Mutations in a minibinder for an ArsR family regulator

The target was a DNA-binding transcriptional regulator of the ArsR family from Rhodobacterales, or possibly one domain of it. The site was a helical stretch toward its C-terminal end, where aromatic and aliphatic side chains lay among polar ones.

Target sequence: MTQQLNAFFAAMSDPTRRAVIERLVCGPASVSELHAPHDMALPTFMRHLGVLEKTGIVQSVKKGRVRTCHIEYAPLIEAQGWLAWQRHLWEHRPDNSDKRQKQADQIA

Starting minibinder, 79 residues: PNYSAGLGVTDEQMQVIFPKYMAAVYRHQRKKKPDMPPGEILREATAEDIADAARDVLGEDVDPDIVDAMIAVHRDIFQ

Backbone model:
């Protein structure tokens, strides 16, 4: 698992950060709009945004006095690819794989 | 079927390659169809889209049989 995937899954482990992503899927939002539904101080909320920005999931642009955040899908697609590949391997695993795998390893 | 062995790579190598391939499919489709919903991008990817993404990740000189196997894997997973 790459360092980017590690950071992505660590960022997703927090429900506040997941809720921010869920809101941004619906469209861009200001920092104030993203903060409003969360019962926490603004500096605490900004640390969550910082985690999301470091992973590349969230990007922001300042226009005048307003900072607007938006979602970048590329990190989500990469994580989806990893999950999809694991599911693919699981769905195509041979029955009784432990016995066959041990015999294959011994022959090799 | 063991798609990794048909591609001449291990399953461990594919765990790294496939996510990067997926990101490449997204980037190529985004350029062509910027208004397409992200969920449709994978389902609507053509063989040409898949081949372009495979060459991005594996190199321009990638074996055409490997490209064909990637197309089959993509269709099995997403289409």

The site ran mainly from target Y73 to H92. The binder laid helix 1 along it, with support from its N-terminal loop and helices 2 and 4. All structures and binding outcomes here were computed, and none was measured in an assay.

The first candidate, D76V in binder helix 4, was predicted to diminish binding relative to the start. The aspartate had only grazed target H92, yet with valine the binder could not be placed reliably. So light a contact did not readily explain the loss.

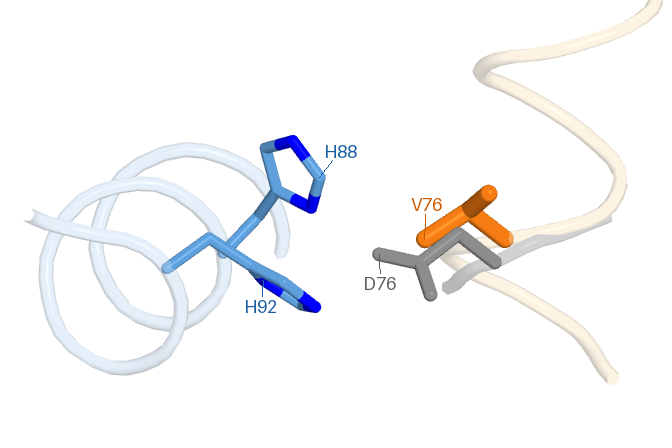
Binder D76V near target H88 and H92, with the old side chain in gray, the new one in orange and target residues in blue. In every panel, a dashed line is a polar contact in that particular model; some don't hold up in repeat predictions, and the text doesn't count them.

F18V/P19Y, in helix 1, was also predicted to diminish binding. Binder F18 had covered target G81 and W85, while P19 had rested against target E78 and W82. The mutant gave no dependable model of the complex. Shrinking one side chain and enlarging its neighbour may have spoiled the fit, but their effects could not be separated.

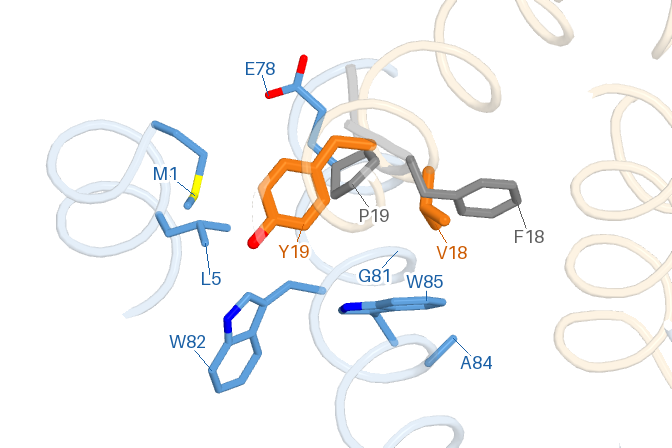
Binder F18V/P19Y with target residues including E78, G81, W82 and W85.

With L42K in helix 2, predicted binding stayed about the same. Lysine lay against target Q80, which leucine had scarcely reached. Elsewhere, binder Y3 gained contact with target W85, and binder D11 left target L89. The mutation was set aside.

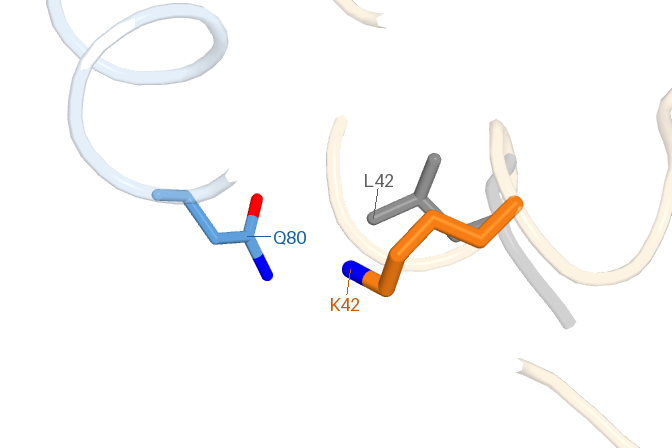
Binder L42K beside target Q80.

The loop mutation T10S left predicted binding essentially unchanged. Neither side chain made lasting contact with the target, and new contacts from binder V16 and K20 to target M1 brought no evident benefit. The starting design remained the current lead.

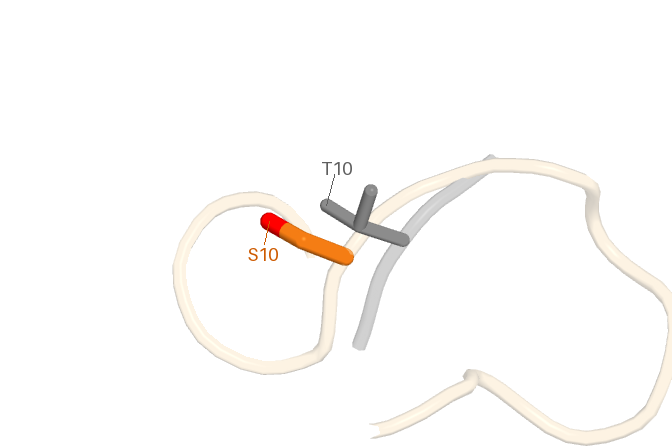
Binder T10S, with no target residue near enough to be drawn.

A23V, in helix 1, was predicted to boost binding and became the current lead. Alanine had only brushed target I77, whereas valine settled against target E78, although binder Q15 lost contact with target W85. The added methyl groups plausibly filled space beside the nonpolar stem of the glutamate.

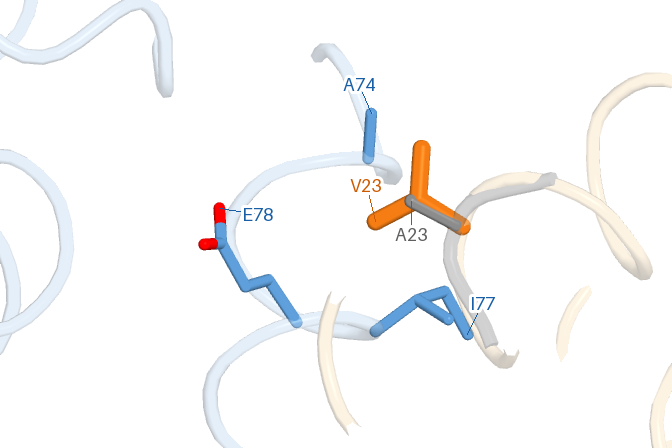
Binder A23V with target A74, I77 and E78.

Repeated on the A23V background, D76V again diminished predicted binding. Aspartate had lightly touched target H88 and H92, while valine held no steady contact. Binder F78 also left target A84, though binder Q15 gained a hydrogen bond to target Q86. A carboxylate, able to accept hydrogen bonds, probably suited the neighbouring histidines better.

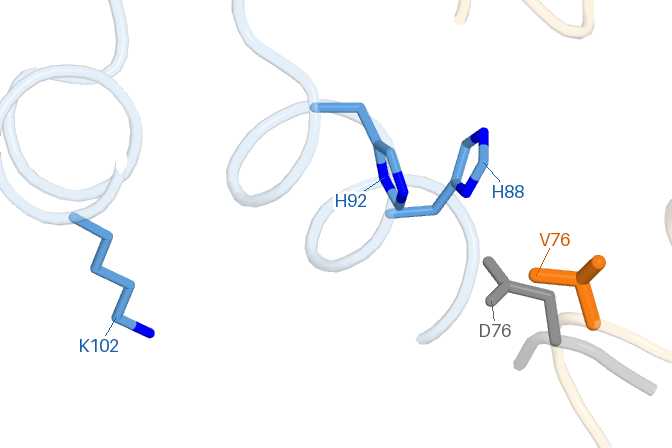
Binder D76V with target H88, H92 and K102.

The next candidate, V23I, was predicted to diminish binding. Isoleucine met target E78 just as valine had, so the contacts did not explain the difference. The extra carbon may have been hard to accommodate.

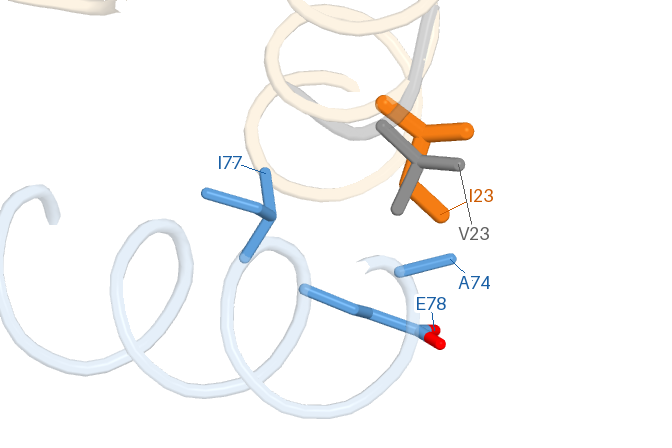
Binder V23I with target A74, I77 and E78.

Y26G, in helix 1, was predicted to diminish binding sharply. The tyrosine had spanned target Y73, A74 and I77, and without it no reliable bound arrangement emerged. Glycine removed the ring covering this hydrophobic patch and may also have loosened the helix.

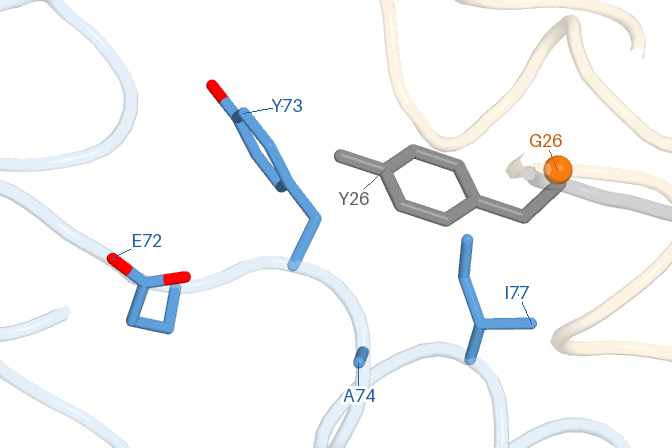
Binder Y26G with target E72, Y73, A74 and I77.

For D11V/M22Q, both in helix 1, predicted binding was greatly diminished. Binder D11 had leaned on target L89, and M22 had lain across target I77, Q80 and G81. The mutant's position on the target was uncertain. Burying a polar amide in place of methionine could have been costly, but neither mutation was tested alone.

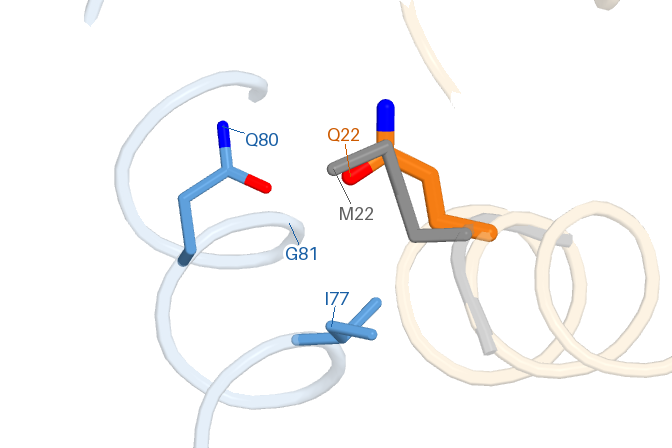
Binder M22Q with target I77, Q80 and G81.

D11S made little difference to predicted binding and was not kept. Serine only skimmed target W85 and L89, where aspartate had sat firmly against L89. That packing therefore appeared dispensable.

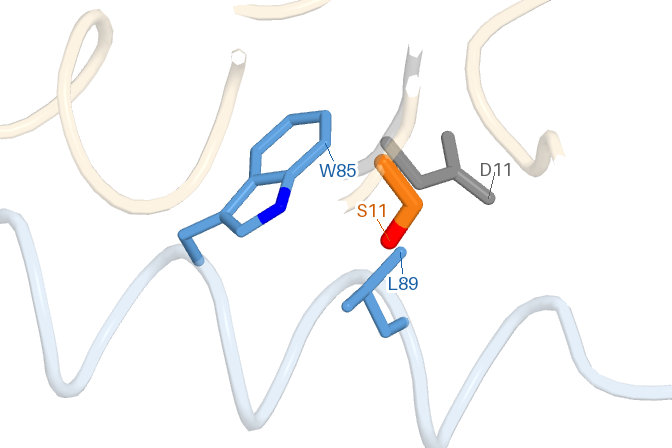
Binder D11S with target W85 and L89.

V23L diminished predicted binding. Leucine contacted target A74 instead of E78, and binder M22 lost target I77. New contacts from binder Y3 to target R93 and P94, and from binder K20 to target M1, did not compensate. Alongside alanine and isoleucine, this suggested a space best filled by something the size of valine.

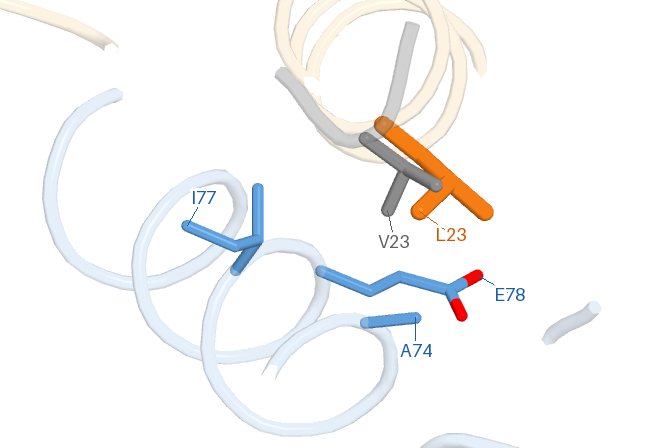
Binder V23L with target A74, I77 and E78.

M22E was predicted to diminish binding as well. Methionine's packing across target I77, Q80 and G81 dwindled to a faint touch on I77. Binder Y26, I77 and F78 lost target A74, H88 and A84, respectively, while binder Q15, L42 and V73 gained contacts. A charged group was probably a poor match for a surface that the flexible, nonpolar methionine had covered.

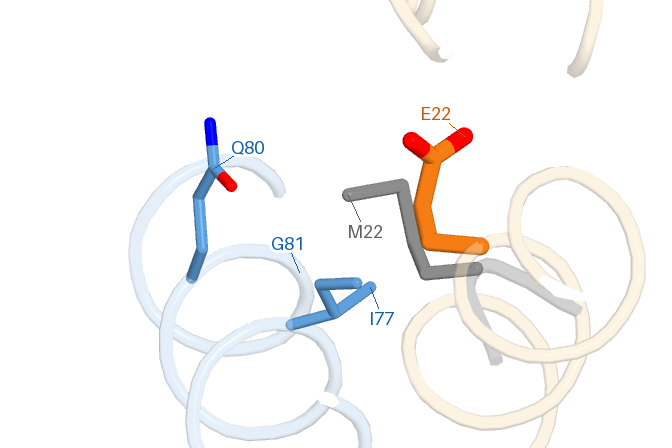
Binder M22E with target I77, Q80 and G81.

In the N-terminal loop, S4F was predicted to boost binding. Phenylalanine pressed against target W85, which serine had hardly reached, likely burying more of the broad indole ring. Binder Q15 gained a hydrogen bond to target Q86 and binder V73 met target H88, while binder Y3 lost target H92. The current lead became S4F/A23V.

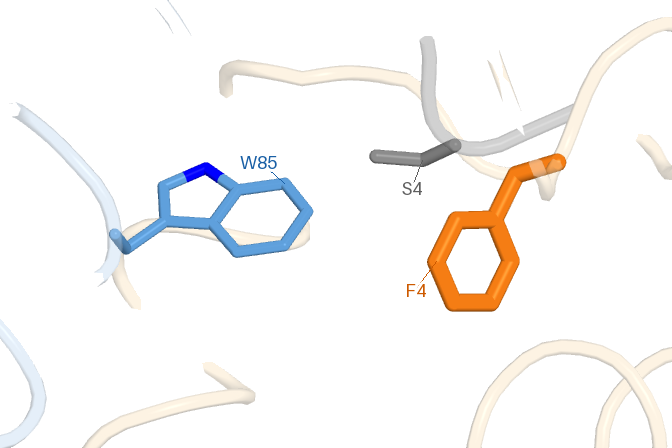
Binder S4F beside target W85.

Y3R/F18I, spanning that loop and helix 1, diminished predicted binding. Tyrosine had rested on target H88, but arginine found no stable partner. Isoleucine kept target W85 and gave up G81, where the absence of a side chain may have favored a flat ring. Binder M22 and Y26 also lost contacts, despite gains by Q15, V23 and V73. Either mutation could have been responsible.

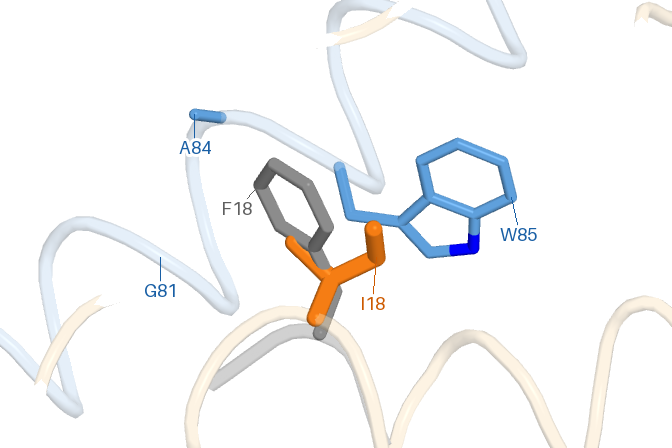
Binder F18I with target G81, A84 and W85.

Predicted binding held roughly level with P1Q/V16I, at the N-terminus and in helix 1. Proline's packing against target H92 gave way to glancing contacts with H88 and H92, and isoleucine lost valine's contact with target M1. Both positions seemed peripheral, and the pair was not kept.

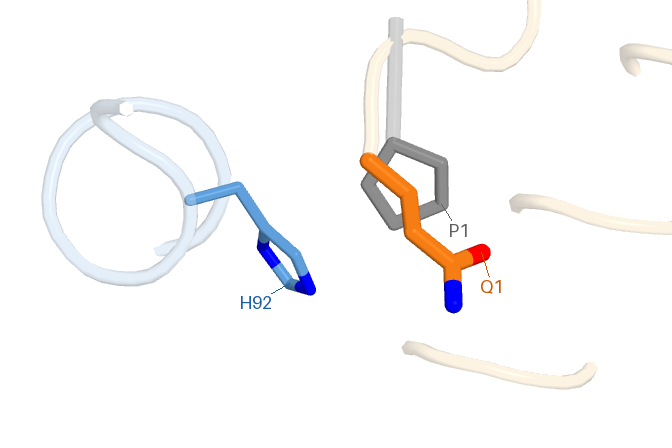
Binder P1Q beside target H92.

K20R, in helix 1, had no clear effect on predicted binding. Lysine had contacted target M1 and formed a salt bridge with target E78, whereas arginine merely grazed target T2. The salt bridge apparently added little, as is common where water competes for charges. The current lead stood.

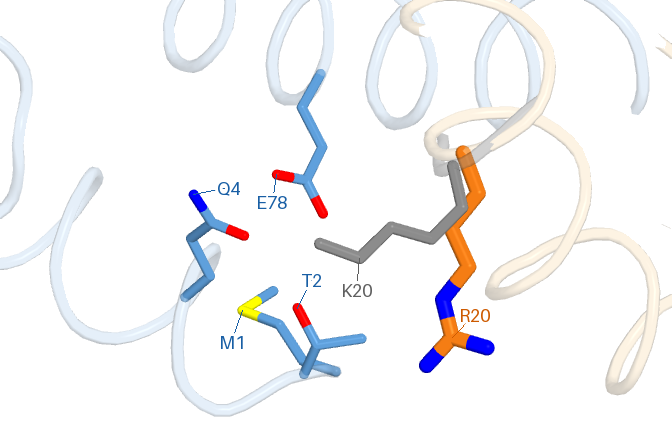
Binder K20R with target M1, T2, Q4 and E78.

M14W, also in helix 1, was predicted to diminish binding severely. Both side chains lay against target W85, but binder D11 lost target L89 and binder Q15 lost its hydrogen bond to target Q86. Although binder V23 and V73 gained contacts, the bulky, rigid indole may have pushed this end of the helix away.

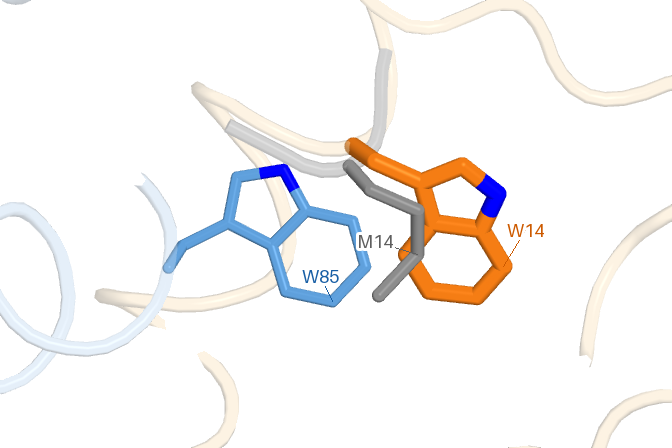
Binder M14W beside target W85.

Q15S/L42F, in helices 1 and 2, was predicted to boost binding and was carried forward. Serine preserved the hydrogen bond to target Q86 with a shorter side chain. Phenylalanine settled on target I77, where leucine had only brushed Q80. Binder V23 also reached target I77, while binder Y26, P38 and F78 lost target A74, Y73 and A84, respectively. Better burial of target I77 or a less mobile hydrogen bond might have helped, but neither mutation was isolated.

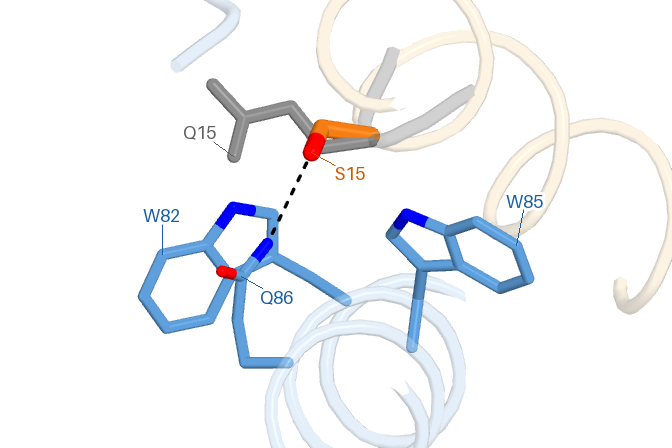
Binder Q15S with target W82, W85 and Q86.

The best design overall carried S4F/Q15S/A23V/L42F, which together were predicted to boost binding greatly over the start. Its interface was modelled with confidence.

Final sequence: PNYFAGLGVTDEQMSVIFPKYMVAVYRHQRKKKPDMPPGEIFREATAEDIADAARDVLGEDVDPDIVDAMIAVHRDIFQ

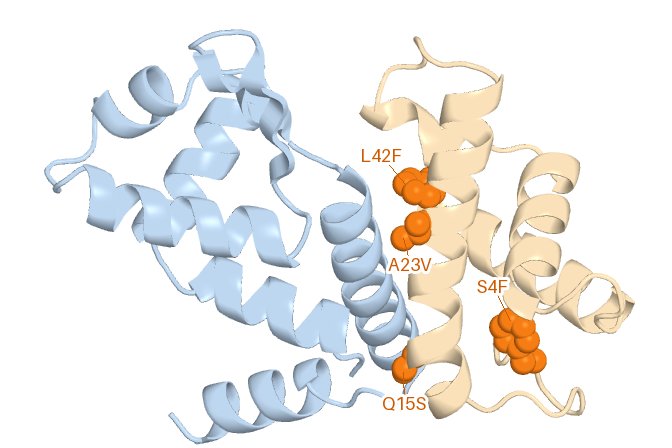
The whole final complex, with the target in pale blue, the binder in pale orange and side chains that differ from the start as orange spheres.

The predictions favored a largely hydrophobic binder face along the target helix. Around target W85, that meant an aromatic ring at binder position 4, a flexible methionine at 14 and the retained F18. Further along, binder P19 met target E78, G81 and W82, nonpolar M22 covered target Q80 and G81, and V23, Y26 and F42 gathered around target I77. Binder Y3 and I77 rested against target H88. Polar residues completed the interface, with binder S15 and D76 hydrogen-bonded to target Q86 and H92, respectively. The evidence for binder positions 3, 15, 18 and 19, and for F42, came only from paired mutations.

The predictions disfavored tryptophan at binder position 14, a negative charge at 22, leucine or isoleucine at 23, glycine at 26 and valine at 76. They favored side chains sized to the available space, with rings over the target's exposed hydrophobic patches and hydrogen-bonding groups beside its polar residues.